Designing a minibinder against an RHS repeat protein

How can a small protein grip a surface of β-strands and loops where greasy side chains lie among charged ones? Covering hydrocarbon is generally favorable, but burying a polar group without a partner is costly. Our target, an RHS repeat protein from Lysinibacillus or possibly one domain of it, poses this problem. All structures and binding changes here are computed, and none is measured.

Target: MDIRQAWGNCISTTNPLGATEKFHYDHLNRLVRAHLSDGNDVQLKYNAYDDIIFAKDNHTQVAFDYTILGSLTSRKQGGKKVQFTYDTEEQLTAVINERGEAYTFERDTKGHIIKEIGFDDMEKTYERSPAGLVQRIQRPGNRWTAYQHDNLGNVIQTTMMARGKRLPMIKIVRY

Starting binder, our first working design: MDLEELLKANLEEFDIIILAIPIPSSSSESSVEKSADELEEEVREIIEEYEPDKKFKIKRIIIRTPSGVQVLFLIYFL

Here is the predicted structure of the unmutated complex.
Amino acid sequence: MDIRQAWGNCISTTNPLGATEKFHYDHLNRLVRAHLSDGNDVQLKYNAYDDIIFAKDNHTQVAFDYTILGSLTSRKQGGKKVQFTYDTEEQLTAVINERGEAYTFERDTKGHIIKEIGFDDMEKTYERSPAGLVQRIQRPGNRWTAYQHDNLGNVIQTTMMARGKRLPMIKIVRY
Amino acid sequence: MDLEELLKANLEEFDIIILAIPIPSSSSESSVEKSADELEEEVREIIEEYEPDKKFKIKRIIIRTPSGVQVLFLIYFL
């Protein structure tokens, strides 16, 4: 059962098991506090663009920073900071962990990821069809996964190589 | 931002994770719930891939603002 303000904001819910949650909104009708049925108490703050810049619950809090276009540039939680960098098209180019190590992404001219370099300098590369469908993922140690697609772009067959040994094919069907 | 990229950065650093992820706002209320279900399952699958030995709980809250709809995930490692 949902109870709503005159403006459509849900201020209370009770599920079929009798557990109740309560919600509070600011003058712009944005959620600023939630009292969850497990006793957790969530608080939120926003910038002028409706991005969440601060969230806390009973256990921790997190702060967020963004580009002018709304892409996340940093996340700070528990004294630890993770940073995100972007190219001129707002596509992610690196994740920088608290130790200053980078996880980097290379992209083709269509913006699809073709290579990742992890925090340990291990490489993962992607081979793609002209339509951008992933045909093969190459990992360190001569490990790889290959995919076949139907005319609708669904994966219909998966083949894997692990530690120089070919694994049984796995069929995955999606619409 | 790709959800997998975001989670990778956070899974190594934190025992409790709070994420806010946008979803399409033009959807009906039932479509918003379906999108949130699909997003939660994707989050769960990624965590299970990178932290297969950890148990966790996911709680979500759907946040509506004038600029759109976001799903807030509260992820607790047990």

1. What happens with glutamine in place of the binder's Glu13, in helix 1, and valine in place of Leu74, in strand 3? Computed binding goes down. Glu13 forms a salt bridge with target Arg99, and Leu74 rests on target Val42. Lost charge or shorter reach could be responsible, but the variant cannot be placed reliably. We keep the starting design.

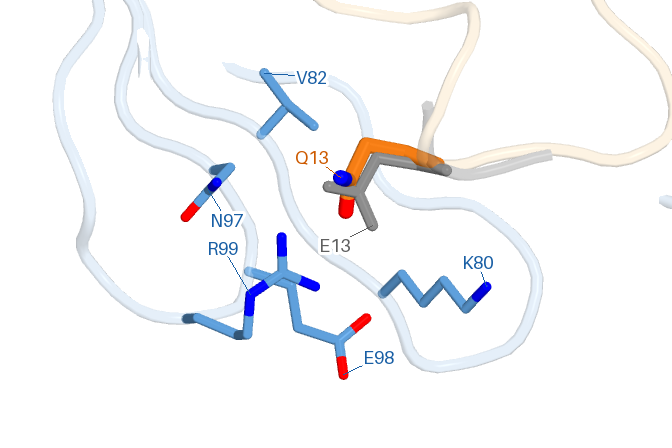
Glutamine (orange, new) in place of Glu13 (gray, old), with target residues including Lys80, Glu98 and Arg99 in blue. Each close-up shows one of several predicted models, with close polar atoms joined by dashes; the description keeps to bonds found in a majority of the models.

2. What about valine in place of Met1, at the binder's tip? It comes out behind in the prediction and is dropped. Methionine lies against target Phe84 and Leu92. Valine may be too short to do likewise, though its modelled position is uncertain.

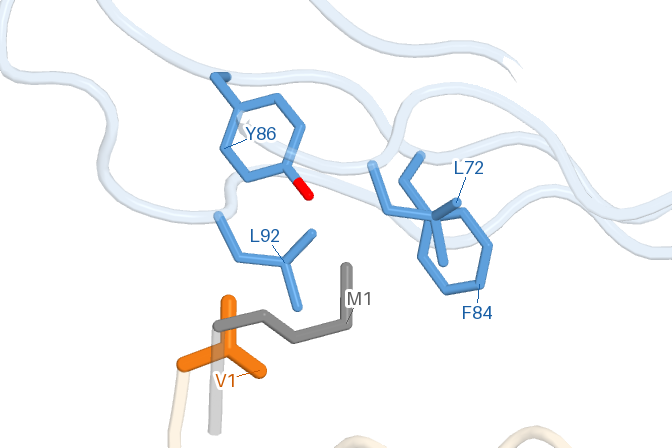
Valine in place of Met1, with target Phe84 and Leu92.

3. How does the binder fare with glutamine in place of Glu5, in helix 1, and methionine in place of Leu74? The predicted effect is positive, and both mutations enter the working design. Gln5 keeps contact with target Phe105 but leaves Leu92, while Met74 still meets Val42. Binder Lys59 gains a salt bridge to target Asp38. A neutral side chain may suit Phe105's ring better, but neither mutation is tested alone.

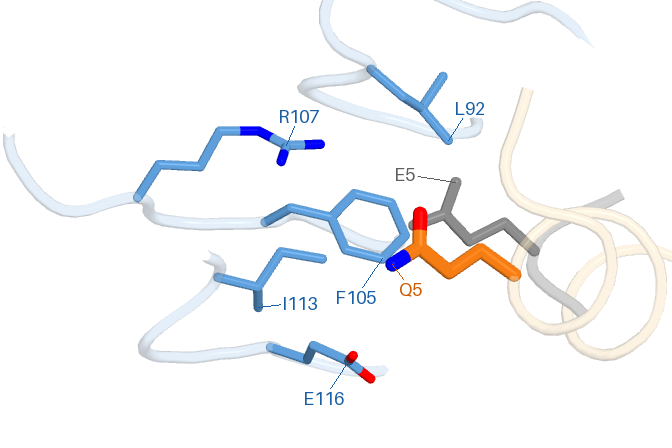
Glutamine in place of Glu5, with target Leu92, Phe105 and Glu116.

4. And glutamine in place of the new Met74? This is predicted to destabilize the complex greatly, so methionine stays. No dependable arrangement emerges. The side chains are similar in length, which suggests that a polar amide is unwelcome against the target's hydrophobic Val42.

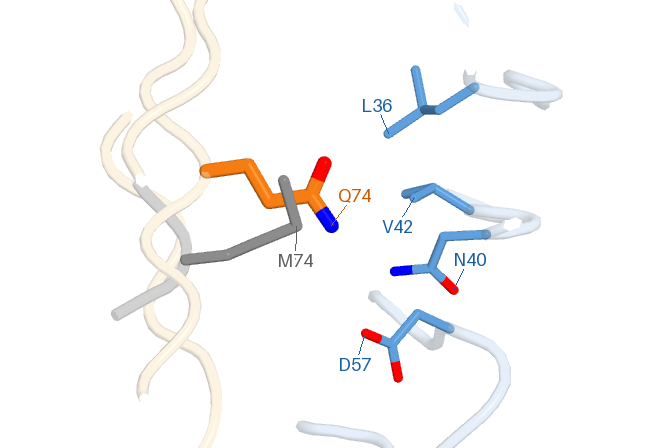
Glutamine in place of Met74, with target Leu36, Asn40 and Val42.

5. What follows from tyrosine in place of Leu6, in helix 1, and tryptophan in place of Phe14, in the next loop? Computed binding hardly moves, and neither is kept. Tyrosine inherits leucine's contact with target Phe84. Tryptophan, like phenylalanine, lies against target Gln77, Lys80 and Val82, and adds a hydrogen bond to Gln77's backbone. An extra bond need not mean a net gain.

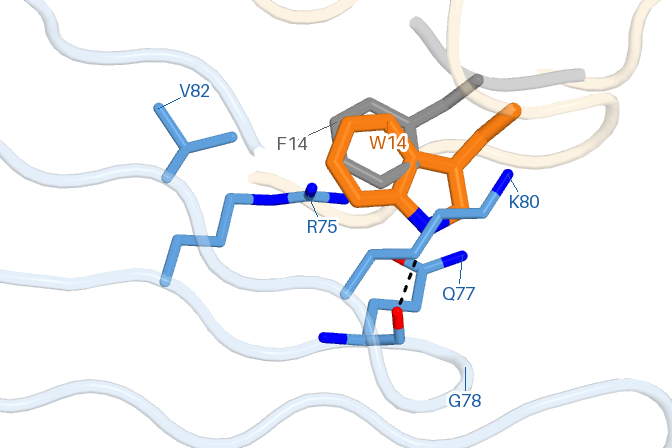
Tryptophan in place of Phe14, with target Gln77, Lys80 and Val82.

6. What does tyrosine in place of Thr65, in the binder's strand 2, do? It is expected to reduce affinity sharply, and we discard it. Threonine nestles against target Arg30 and Asp50, both in loops. A large ring may not fit there, although the model gives no trustworthy placement.

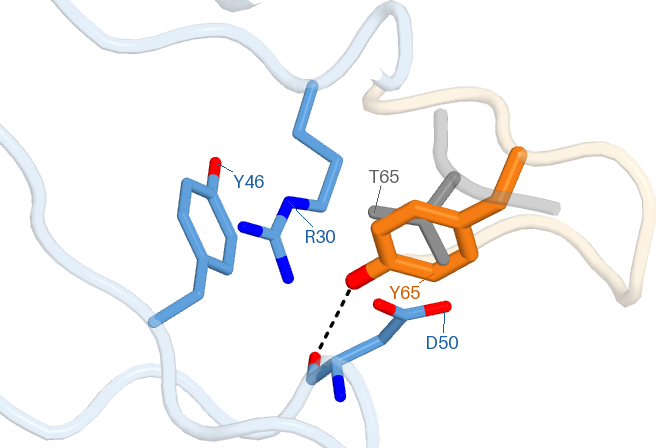
Tyrosine in place of Thr65, with target Arg30, Tyr46 and Asp50.

7. Suppose we put valine in place of Leu6 and asparagine in place of Gln70, in strand 3? The prediction is essentially level, so the working design stands. Valine still reaches target Phe84. Gln70 hydrogen-bonds to the backbone of target Asp50 and leans on Ile52, whereas the shorter asparagine only grazes them. Contacts gained elsewhere, including binder Ile61 against target Leu36, may compensate.

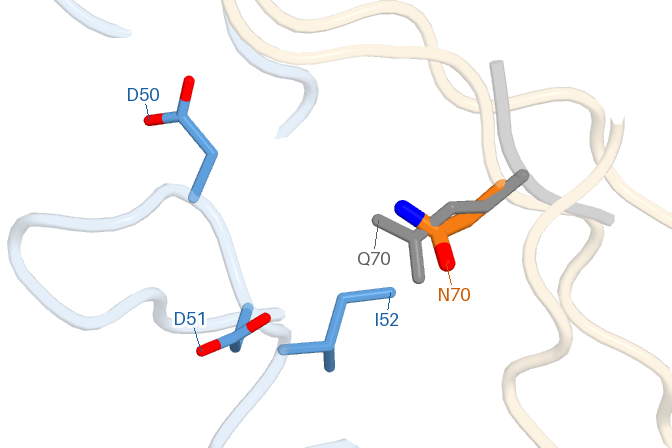
Asparagine in place of Gln70, with target Asp50 and Ile52.

8. What of methionine in place of Ile61 and glutamate in place of Ile63, both in strand 2? The pair comes out far behind in the prediction and is dropped. Ile61 covers target Val42, and Ile63 covers Leu44 and Tyr46. Burying a charge on this greasy patch is a plausible cause, but the variant's placement is unreliable and methionine may contribute.

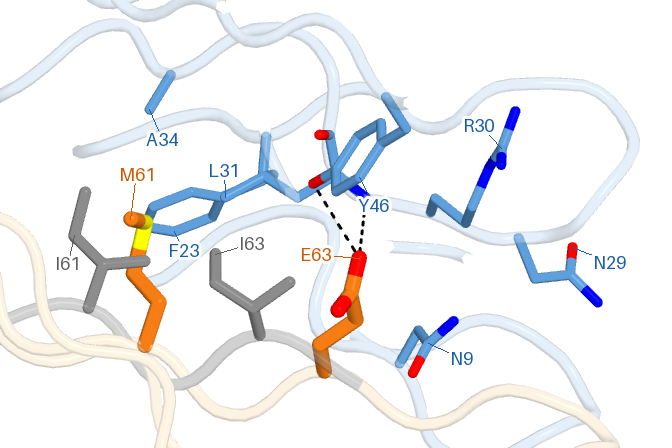
Glutamate in place of Ile63 and methionine in place of Ile61, with target Leu31, Ala34 and Tyr46.

9. How about tyrosine in place of Lys59, in strand 2, with arginine in place of Gln70? Computed binding falls steeply, and neither is adopted. Tyrosine cannot reproduce lysine's salt bridge to target Asp38, and arginine may disturb glutamine's fit against Asp50 and Ile52. With no credible complex to inspect, either could be responsible.

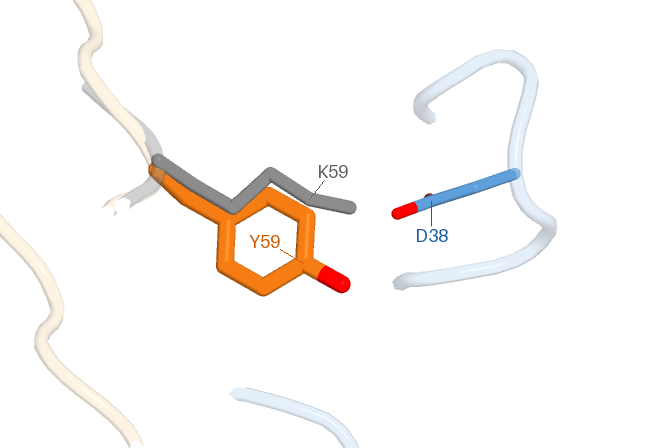
Tyrosine in place of Lys59, laid onto the earlier design's pose, with target Asp38.

10. What results from glutamate in place of Ser67, in the loop before strand 3, and phenylalanine in place of Gln70? The predicted effect is strongly negative, so both are set aside. Ser67 and Gln70 each hydrogen-bond to target Asp50. Glutamate could repel that acid, and phenylalanine's ring cannot replace the amide's bond. These are inferences, since the variant's position is unresolved.

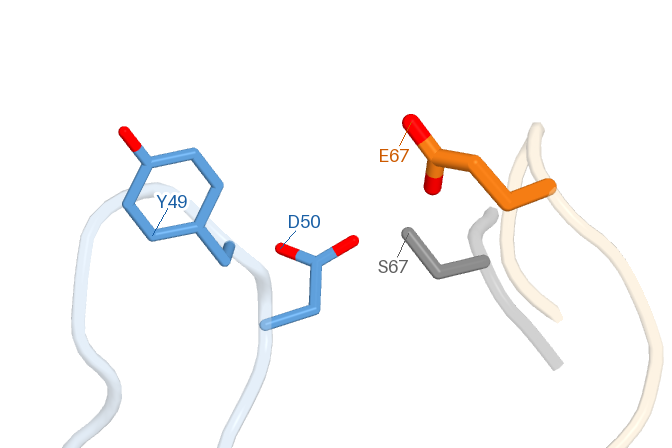
Glutamate in place of Ser67, with target Tyr49 and Asp50.

11. What happens with valine in place of Ala9, in helix 1, and proline in place of Ala20, in strand 1? They are predicted to stabilize the complex greatly, and both join the working design. Valine keeps alanine's contact with target Val95 and reaches Phe119. Proline keeps target Ile52 and adds Phe64. Each seems to fill hydrophobic space that alanine leaves open, though we cannot divide the credit.

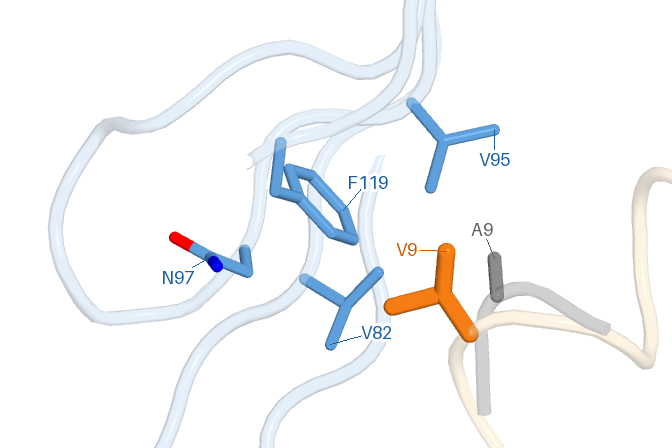
Valine in place of Ala9, with target Val95 and Phe119.

12. Does isoleucine in place of Leu6 matter? It comes out ahead in the prediction and is carried forward. Both isomers touch target Phe84, so that contact does not explain the gain. Binder Asp2 now hydrogen-bonds to target Leu92's backbone, and binder Ile18 meets target Asp57. Perhaps the different branching subtly reseats the binder.

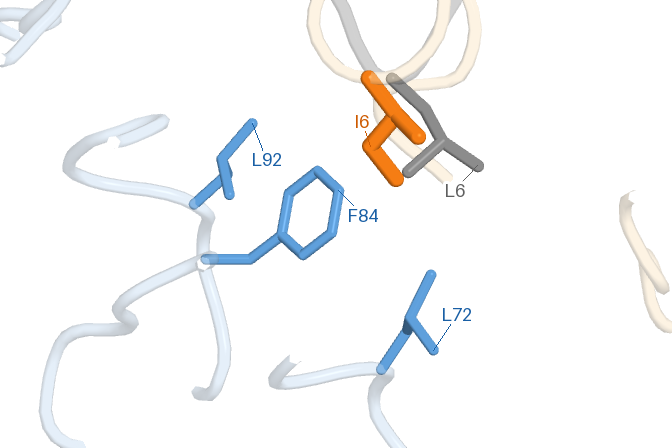
Isoleucine in place of Leu6, with target Leu72, Phe84 and Leu92.

13. And histidine in place of Phe14? This is expected to reduce affinity, so phenylalanine remains. Histidine holds on to target Gln77 but loses Lys80 and Val82. Since tryptophan retains those contacts, the site probably prefers a larger, greasier ring.

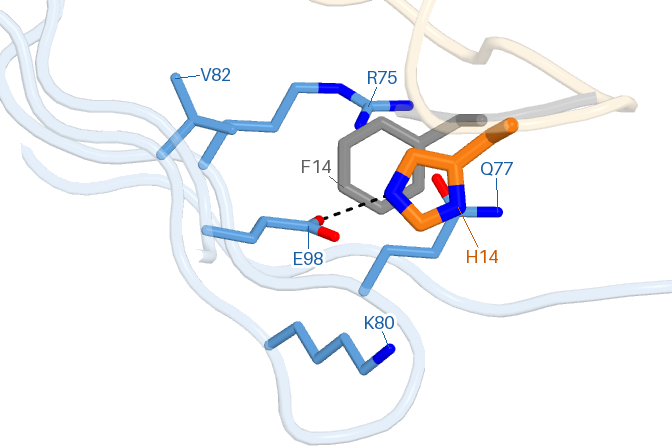
Histidine in place of Phe14, with target Gln77, Lys80 and Val82.

14. What comes of leucine in place of Asn10 and methionine in place of Glu12, both in helix 1? Computed binding goes up, and the working design takes both. Leucine trades asparagine's hydrogen bond to target Arg75 for nonpolar contact with the same residue. Glu12 only brushes target Phe119, whereas methionine settles against it and Tyr103. Better coverage of these rings may help, though the mutations are not separated.

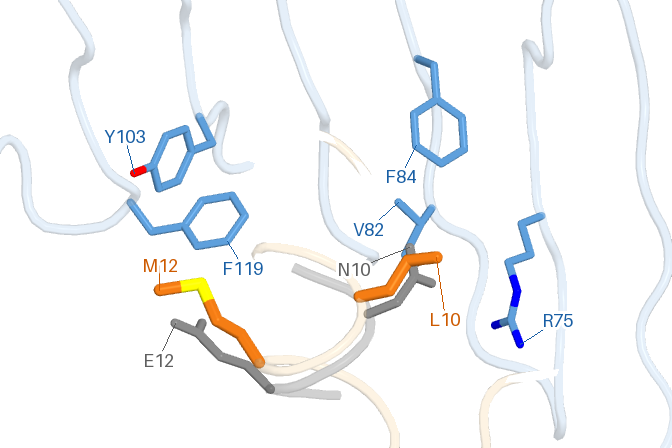
Leucine in place of Asn10 and methionine in place of Glu12, with target Arg75, Tyr103 and Phe119.

15. What about leucine in place of Ile18, in strand 1, and leucine in place of Met74? Predicted affinity is much the same, and neither is kept. Leu18 preserves the backbone hydrogen bond to target Arg75 and extends its contacts to Ala55 and Lys56. Met74 by now only skims the target, while Leu74 meets its Asp57. Binder Glu13 loses a backbone bond to target Lys80, perhaps offsetting these additions.

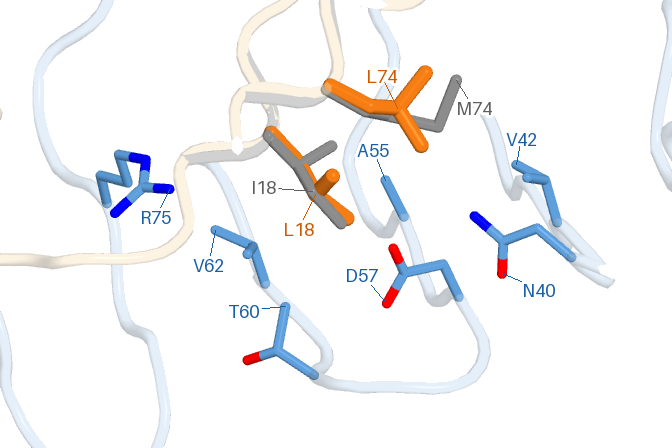
Leucine in place of both Ile18 and Met74, with target Val42, Ala55, Asp57 and Arg75.

The best design overall comes from trial 14 and is far ahead of the start in the prediction. It carries Gln5, Ile6, Val9, Leu10, Met12, Pro20 and Met74.

Final binder: MDLEQILKVLLMEFDIIILPIPIPSSSSESSVEKSADELEEEVREIIEEYEPDKKFKIKRIIIRTPSGVQVLFMIYFL

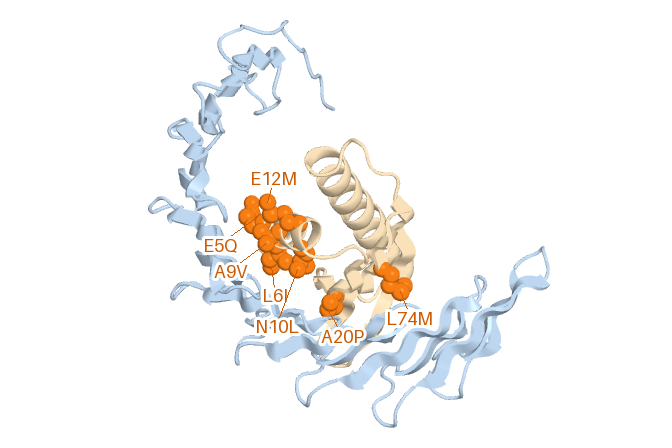
The final complex, with the target pale blue, the binder pale orange and side chains that differ from the start as orange spheres.

So what does this target want? The predictions favor hydrophobic side chains along helix 1: isoleucine at binder position 6 against target Phe84, and valine at 9 and methionine at 12 against Tyr103 and Phe119. They favor a large greasy ring at 14, proline at 20 against target Phe64, and nonpolar residues at 61, 63 and 74, toward the target's Val42 and Leu44 patch.

The favored design also keeps binder Ile16 and Ile18 bonded through their backbones to target Gln77 and Arg75. Its polar anchors include Glu13 to target Arg99, Lys59 to target Asp38, and Ser67 and Gln70 to target Asp50.

The predictions argue against valine at 1, histidine at 14, tyrosine at 65 and glutamine at 74. More tentatively, because these changes come in pairs, they discourage acids at 63 or 67, bulk at 70, and removing the charges at 13 or 59.